Interviewer: The target is an archaeal precorrin-2 dehydrogenase: MGVLVNRVDGFGEVVVPSIVRRGPVVVAISTFGESPALSKSLRMRIEEILDEGYGDMARLLGEMRGVMKERVADQEERRRILWEIISDGEVWRLLSESYEKGYKRAGEHLPSDERDSLDAGDPPEGQYRRD

The starting binder is an antibody Fv: VH: EVQLVESGGGLVKPGGSLRLSCAASGFLFSHSKMSWVRQTPEKRLEWVATIRADGGATYFPDSVQGRFTISRDNAKNSLYLQMNSLRAEDTAVYYCARTVPYFLGTIIDSWGQGTTVTVSS VL: DIVMTQTPLSLSVTPGQPASISCKSSQSLLDLFGNNQLNWYLQKPGQSPQLLIYLASKRASGVPDRFSGSGSGTDFTLKISRVEAEDVGVYYCLQLFNYPYTFGGGTKVEIK

Predicted structure:
């Protein structure tokens, strides 16, 4: 995984930002050299907000979006369903037990016919999305 | 099913040390923030420590800061609490607790059975 | 530190009657995203605490719908619409807004 850097103290120099990474979720923080202490402090606060479960949720939503593109034509309905999944505390809780449990719970937010199709096409065990 | 089993409690004299362990199963331990919470003899609940899933940050209240250390071994699905310079007010039942993220929030959703620590002469 | 004040300290309820427990915080628990970072727990006799309500108003899995949470900011309420014998125990609120995380002092619920 690459790091985008920019330095401000001279042409061609590189500034390394603070990075928070949770699977496919990446947050980069830079004060462009003005305050490394503030940048580190902000990283610590963001790490507290972005729990490890966000990576699992991001992977889940990506897979659900893929399934929905073929089955749910209305873009607004797709967005509403994804928001329902994010807002479902049981999805978060079950993801902490296993990805498969979270995935099945998230699938309950799909319309019945898409839900049946999703159950038949459960994600392969051990398959991971590329970050 | 989520299971959290604490051990290592006992009787210890003031100034002594004790190490608590928590064996976890039934969930993705390496992805979960973990906490210790204690219950005093007066039945008050007090948060004691939290550690991030990767072990990269730890948090404590002032009452135990500098005396207690929280650690984890993700390969063994185990959480630890090292308690040094123990005082009578540290007497409590110590619970291991799992933290689950919710959209931009935090939930402590599962607790073990607890292990009793008694600090007395 | 955020001080959590629970009232009443104890409550004796005739079976089938409602019960109401108050939890007040010394600071708002409403975060920038519109979530109130408050949980409710029940500790039944001889057991460890169990989650009832998270984010002030959401019931945890398996919790009967006679339990409901409400409130926002600094004032929160847990209601039991019809108290049953299995509801006996000590109820605690917990704020997860800021470190240090702090609990209310507890409310003991008994059956008359």
């Amino acid at each position: 995984m690459g790091v985008l850097v920019n330095r401000v103290d001279g042409f061609g120099e590189v500034v390394v930002p603070s990075i928070v990474r949770r699977g496919p979720v990446v947050v980069a923080i830079s004060t462009f050299g003005e305050s490394p202490a503030l940048s580190k402090s902000l990283r610590m606060r963001i790490e507290e907000i972005l729990d490890e479960g966000y990576g699992d949720m991001a992977r889940l939503l990506g897979e659900m979006r893929g399934v929905m593109k073929e089955r749910v034509a209305d873009q607004e309905e797709r967005r509403r369903i994804l928001w329902e999944i994010i807002s479902d505390g049981e999805v978060w809780r079950l993801l902490s037990e296993s990805y498969e449990k979270g995935y099945k719970r998230a699938g309950e937010h799909l319309p019945s016919d898409e839900r049946d199709s999703l159950d038949a096409g459960d994600p392969p065990e051990g398959q991971y999305r590329r970050d | 099913e989520v299971q959290l089993v604490e051990s290592g409690g006992g009787l210890v004299k003031p100034g002594g040390s004790l190490r608590l362990s928590c064996a976890a199963s039934g969930f993705l331990f390496s992805h979960s923030k973990m906490s210790w919470v204690r219950q005093t003899p007066e039945k008050r609940l007090e948060w004691v420590a939290t550690i991030r899933a990767d072990g990269g940050a730890t948090y404590f209240p002032d009452s135990v800061q500098g005396r207690f250390t929280i650690s984890r071994d993700n390969a063994k699905n185990s959480l630890y609490l090292q308690m040094n310079s123990l005082r009578a007010e540290d007497t409590a039942v110590y619970y291991c607790a799992r933290t689950v993220p919710y959209f931009l929030g935090t939930i402590i959703d599962s607790w073990g059975q607890g292990t009793t620590v008694t600090v007395s002469s | 530190d955020i001080v959590m004040t629970q009232t009443p300290l104890s409550l004796s309820v005739t079976p089938g009657q409602p019960a109401s427990i108050s939890c007040k915080s010394s600071q708002s628990l409403l975060d920038l995203f519109g979530n109130n970072q408050l949980n409710w727990y029940l500790q039944k006799p001889g057991q460890s605490p169990q989650l009832l309500i998270y984010l002030a108003s959401k019931r945890a899995s398996g919790v009967p719908d006679r339990f409901s949470g409400s409130g926002s900011g600094t004032d929160f309420t847990l209601k039991i619409s019809r108290v049953e014998a299995e509801d006996v125990g000590v109820y605690y609120c917990l704020q997860l807004f800021n470190y240090p995380y702090t609990f209310g002092g507890g409310t003991k619920v008994e059956i008359k």

Where does it sit?

Designer: On a mostly helical site, with an acidic stretch from Glu47 to Asp56 and a hydrophobic patch of Trp83, Ile86 and Trp92. Every structure and outcome here is predicted, not measured. HC and LC mark the binder's heavy and light chains; unmarked residues are the target's. Numbering runs sequentially along each chain, not by an antibody scheme.

Interviewer: In CDR-H3, HC Val100 grazes Trp92, Arg93 and Ser96, and HC Pro101 rests against Asp51 and Trp92. Would you expect HC Val100Asn with HC Pro101Val to help engagement?

Designer: No, they should hinder it. No reliable pose emerges, so the cause is uncertain, though replacing a rigid proline may alter the loop's shape.

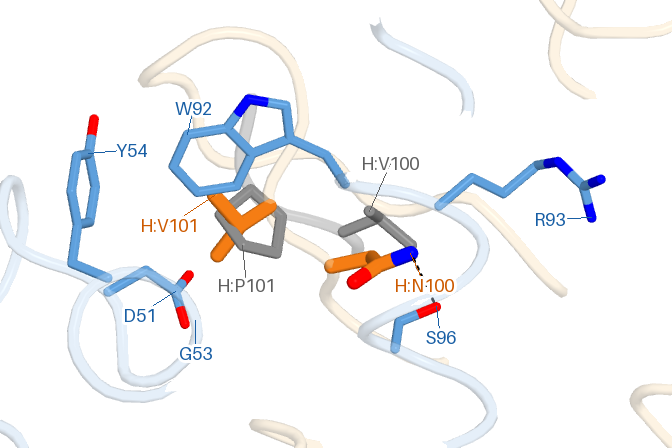
HC Pro101Val and HC Val100Asn near Asp51 and Trp92, with old side chains gray, new ones orange and target residues blue. These views use one predicted model apiece and draw its polar contacts as dashes; the text counts only contacts that most of the models share.

Interviewer: HC Ser32, in CDR-H1, just brushes Ser96. Is HC Ser32Lys with HC Val100Asn expected to be a gain-of-binding design?

Designer: No, it is predicted to lose binding, and there is no dependable pose to explain why. The start remains the running best.

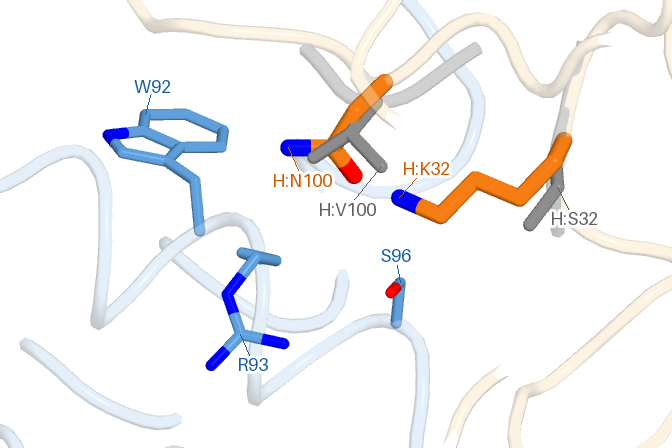
HC Val100Asn and HC Ser32Lys near Trp92, Arg93 and Ser96.

Interviewer: HC Gly26 grazes Glu97, HC Leu28 lies along Ser96 to Ser98, and HC Phe103 covers the hydrophobic patch. Is the predicted binding weaker or stronger with HC Gly26Ser, Leu28Ile, Pro101Asn and Phe103Tyr?

Designer: The predicted binding is stronger, making this the running best. HC Asn101 hydrogen-bonds to the Ile49 backbone and, through its own backbone, to Asp51. Proline cannot donate hydrogen bonds, so this may contribute, though no swap is isolated. HC Tyr103 still covers the patch, HC Ile28 retains a backbone bond to Ser96, and HC Ser26 remains peripheral. Elsewhere, LC Ser61 gains a hydrogen bond to Glu90.

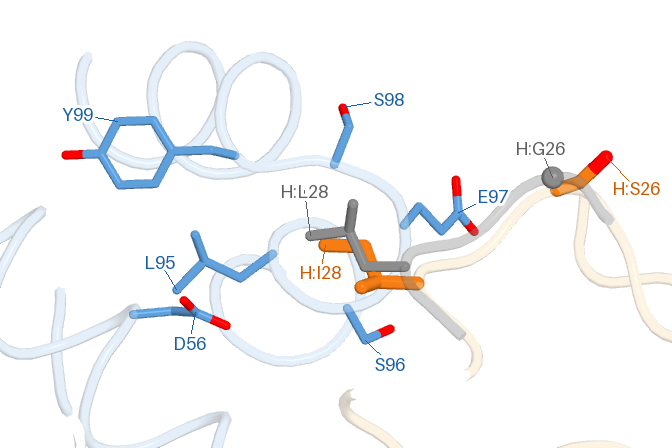
HC Leu28Ile and HC Gly26Ser near Ser96 and Glu97.

Interviewer: HC His31 leans on Glu52 and hydrogen-bonds to Asp56, while HC Ile28 holds Ser96. How would you classify HC His31Tyr with HC Ile28Leu?

Designer: Predicted binding decreases. Both positions keep those contacts, and HC Tyr31 adds Gly53. A backbone bond to the target's Tyr54 passes from HC Leu104 to HC Tyr102, but nothing clearly explains the loss.

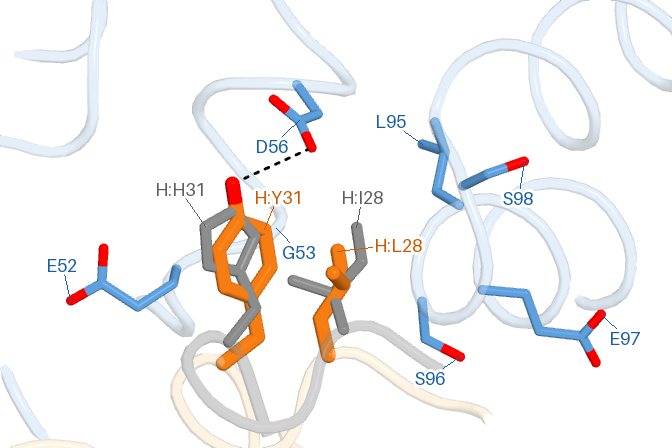
HC His31Tyr and HC Ile28Leu near Glu52, Asp56 and Ser96.

Interviewer: HC Tyr102 lies against Trp92 and Arg93, between the hydrogen-bonding HC Asn101 and the patch-covering HC Tyr103. Should HC Ile28Asn, Asn101Pro, Tyr102Phe and Tyr103Phe help engagement?

Designer: No, they are expected to hinder it greatly, and the binder cannot be placed reliably. Stripping hydrogen-bonding groups from three consecutive loop residues is a plausible cause.

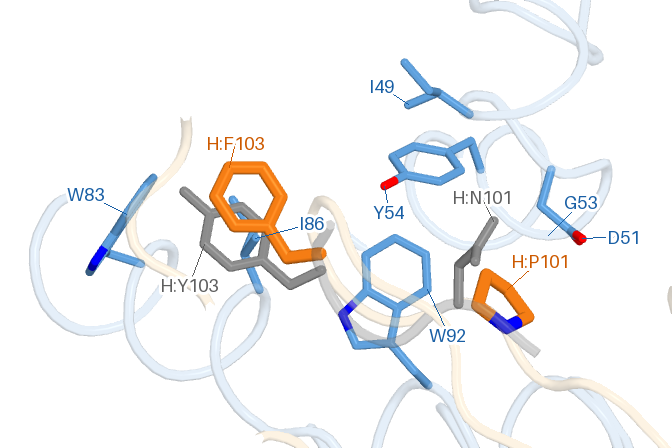
HC Asn101Pro and HC Tyr103Phe near Asp51, Trp83 and Trp92.

Interviewer: HC Thr106 has no lasting target contact. Is HC Thr106Pro, with HC Ile28Leu beside Ser96, expected to gain binding?

Designer: No, a loss is predicted. HC Pro106 makes no lasting contact either, though LC Phe33 now meets Ile49. HC Leu28 keeps the backbone bond but no longer nestles against Ser96. Both designs restoring that leucine fall behind, suggesting that beta-branched isoleucine suits the position better.

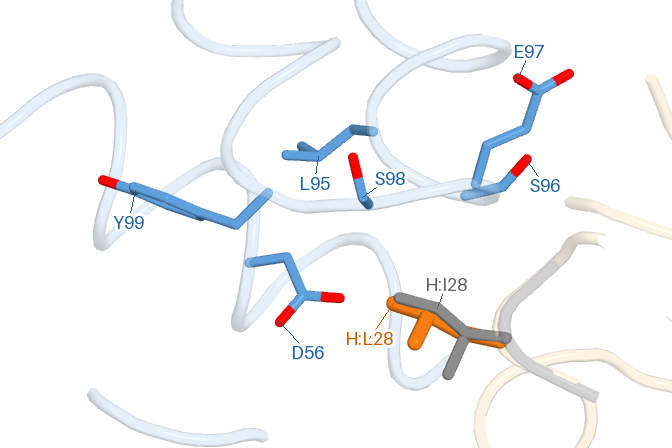
HC Ile28Leu near Ser96 and Glu97.

Interviewer: Take HC Ser26Gly, Ile28Asn, His31Arg and Tyr102His, which replace residues beside Glu97, Ser96, Asp56 and Trp92, respectively. Is the expected binding weaker or stronger?

Designer: The predicted binding is much weaker, with no trustworthy pose. The smaller histidine may cover Trp92 poorly, but any of the swaps could contribute.

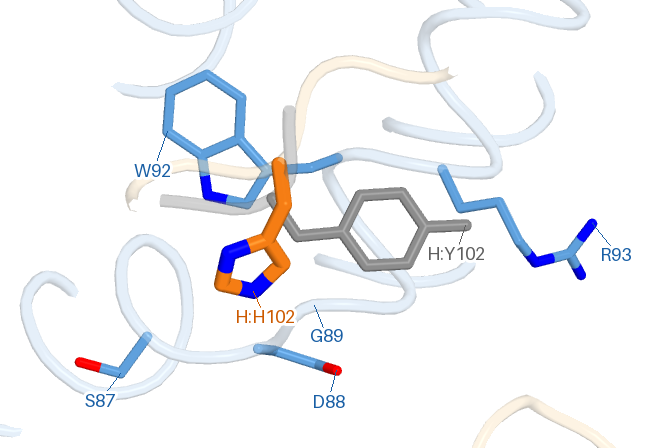
HC Tyr102His near Gly89, Trp92 and Arg93.

Interviewer: HC Ile107 has no persistent contact, while HC His31 touches Glu52 and Asp56. Classify HC His31Tyr with HC Ile107Val.

Designer: Predicted binding increases, and both swaps carry forward. HC Tyr31 spreads over Glu52, Gly53 and Asp56 and hydrogen-bonds to Asp56, while HC Val107 stays off the interface. The larger ring may fit this surface better. However, it also appears in a losing design with HC Leu28, so its partners seem to matter.

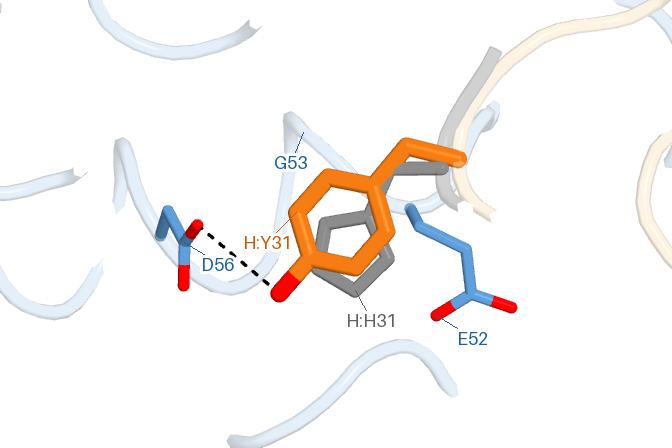
HC His31Tyr near Glu52, Gly53 and Asp56.

Interviewer: HC Ser32 and HC Thr106 now lack stable contacts, and HC Val100 only skims Asp51. Is HC Ser32Lys, Val100Asn and Thr106Pro expected to be a gain-of-binding combination?

Designer: Yes, it is predicted to gain binding and becomes the running best. HC Lys32 forms a salt bridge with Asp51 and touches Ser96, HC Pro106 settles against Ile49, and HC Asn100 makes only glancing contacts. HC Asn101 bonds to the Glu48 and Ile49 backbones, and the HC Tyr102 backbone bonds to the target's Tyr54. Meanwhile, HC Tyr59 releases Glu48, and HC Ile28 loses its packing against Ser96.

Charge pairing and nonpolar contact plausibly outweigh those losses. Yet each swap also occurs in an earlier losing design, so the benefit seems to depend on the combination or the surrounding loops.

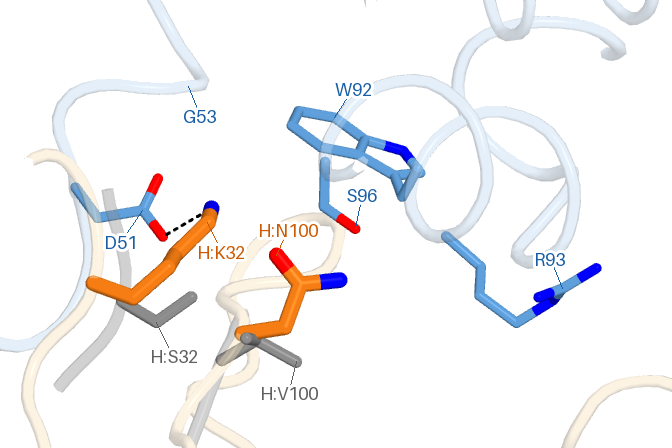
HC Val100Asn and HC Ser32Lys near Asp51, Trp92 and Ser96.

Interviewer: HC Arg52, in CDR-H2, forms a salt bridge with Glu47. HC Leu104 touches Ile49 and bonds through its backbone to the target's Tyr54, and LC Ser61 bonds to Glu90. Would HC Arg52Gln, HC Leu104Phe and LC Ser61Tyr help?

Designer: No, they are predicted to hinder engagement severely. HC Gln52 hydrogen-bonds to Glu48 instead, HC Phe104 hardly reaches the target's Tyr54, and LC Tyr61 lies against Glu90 and Arg93. These contacts probably cannot replace the lost charge pair, hydrogen bonds and leucine packing.

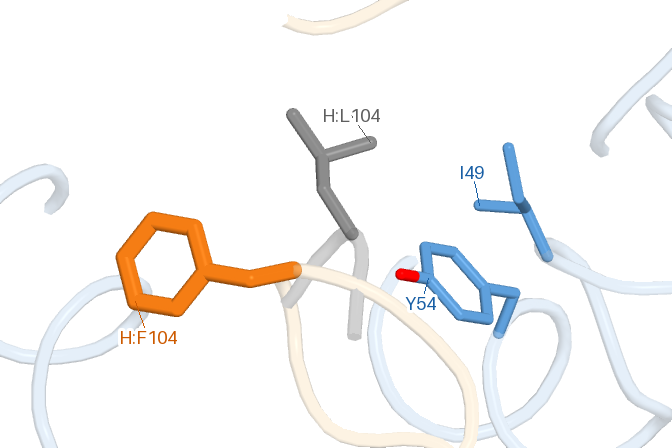
HC Leu104Phe near the target's Ile49 and Tyr54.

Interviewer: HC Tyr102 now covers Gly89, Trp92 and Arg93. HC Gly105 brushes the target's Tyr54, and the framework residue LC Tyr54 brushes Gly89. With HC Tyr102Gln, HC Gly105Thr and LC Tyr54Gln, how does predicted binding compare with the running best?

Designer: It is expected to be far weaker. Without a credible pose, I can only suggest that glutamine sacrifices the ring's broad packing surface, or that threonine restricts a bend glycine allows.

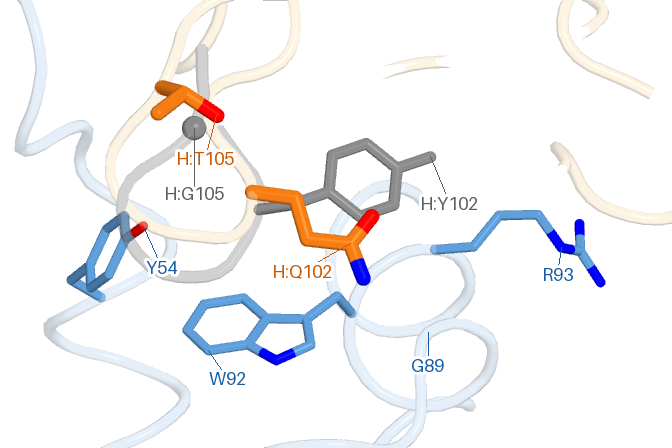
HC Tyr102Gln and HC Gly105Thr near the target's Tyr54, Gly89 and Trp92.

Interviewer: HC Tyr103 sits on Trp83, Ile86 and Trp92. Classify HC Tyr103Asn together with LC Tyr54Phe, beside Gly89.

Designer: Predicted binding decreases sharply, and the placement becomes uncertain. Small, polar asparagine seems a poor match for that hydrophobic patch, although the LC swap may share responsibility.

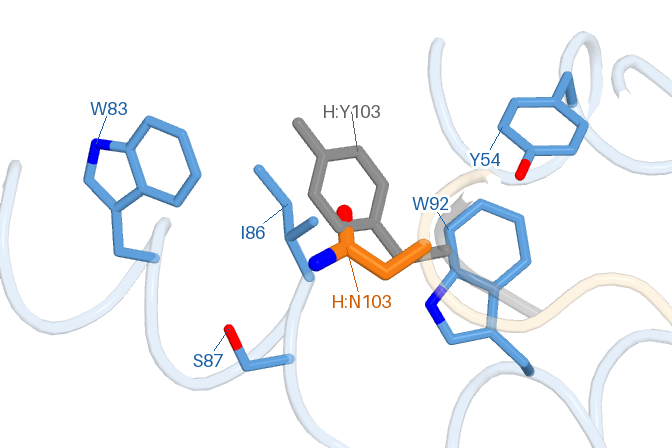
HC Tyr103Asn near Trp83, Ile86 and Trp92.

Interviewer: LC Tyr99 only grazes Glu48. Should LC Tyr99Phe help, along with HC Tyr102His, which changes the ring lying on Trp92?

Designer: No, they are expected to hinder engagement greatly, leaving no convincing pose. The LC swap is conservative and peripheral, so losing HC Tyr102 is the likelier cause.

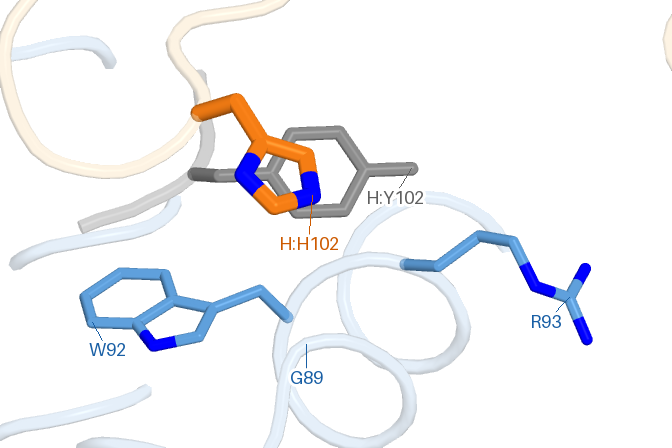
HC Tyr102His near Gly89, Trp92 and Arg93.

Interviewer: HC Asn101 bonds to the acidic stretch, the two tyrosines after it meet Trp92, and LC Asp31 skims Ile49. Are HC Asn101Leu, Tyr102Leu and Tyr103Phe, plus LC Asp31Tyr, expected to gain binding?

Designer: No, a large loss is predicted, with no reliable placement. Leucine's side chain cannot hydrogen-bond to the target's backbone, so a greasier loop may forfeit its polar anchor.

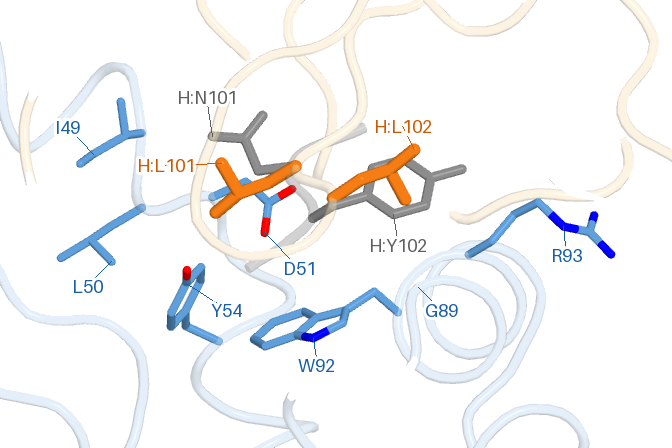
HC Asn101Leu and HC Tyr102Leu near Ile49, Asp51 and Trp92.

Interviewer: HC Ile28 bonds backbone to backbone with Ser96, and HC Asn100 lightly touches Asp51, Trp92, Arg93 and Ser96. Is the expected binding weaker or stronger with HC Ile28Ser and HC Asn100Ile?

Designer: The predicted binding is much weaker, and no dependable pose appears. Such sparse side-chain contacts don't explain that; these residues may help shape their loops.

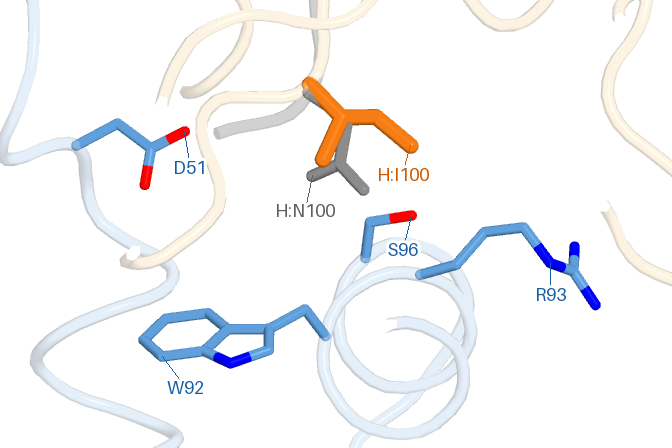
HC Asn100Ile near Asp51, Trp92, Arg93 and Ser96.

Interviewer: Which design is best overall?

Designer: The one carrying HC Gly26Ser, Leu28Ile, His31Tyr, Ser32Lys, Val100Asn, Pro101Asn, Phe103Tyr, Thr106Pro and Ile107Val: VH: EVQLVESGGGLVKPGGSLRLSCAASSFIFSYKKMSWVRQTPEKRLEWVATIRADGGATYFPDSVQGRFTISRDNAKNSLYLQMNSLRAEDTAVYYCARTNNYYLGPVIDSWGQGTTVTVSS VL: DIVMTQTPLSLSVTPGQPASISCKSSQSLLDLFGNNQLNWYLQKPGQSPQLLIYLASKRASGVPDRFSGSGSGTDFTLKISRVEAEDVGVYYCLQLFNYPYTFGGGTKVEIK

It is predicted to bind far better than the start, with moderate confidence in the modelled interface.

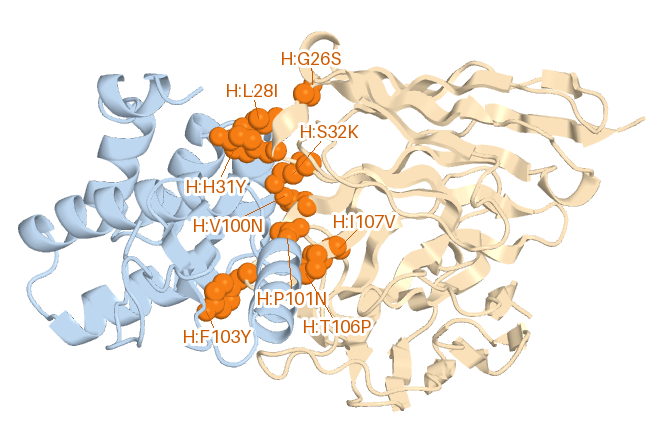
The whole final complex, with the target pale blue, the binder pale orange and side chains that differ from the start as orange spheres.

Interviewer: What does this target want from a binder?

Designer: The predictions favor a CDR-H3 that combines hydrogen bonding with aromatic packing: HC Asn101 against the target's backbone, HC Tyr102 over Gly89, Trp92 and Arg93, and HC Tyr103 on the hydrophobic patch. Nonpolar HC Leu104, HC Pro106 and LC Phe33 gather around Ile49.

They also favor positive charge facing the acidic stretch, with HC Lys32, Lys33 and Arg52 pairing with Asp51, Glu48 and Glu47, respectively. HC Tyr31 lays a ring over Glu52, Gly53 and Asp56, HC Ile28 holds the Ser96 backbone, and small, polar LC Ser61 reaches Glu90.

They disfavor designs that replace HC Tyr102, remove the ring at HC 103, make HC 101 nonpolar, or put a small polar residue at HC 28. Trading salt bridges and hydrogen bonds for bulk also fares poorly. Because the swaps come in groups, these preferences apply to combinations, and a swap that loses in one setting may suit another.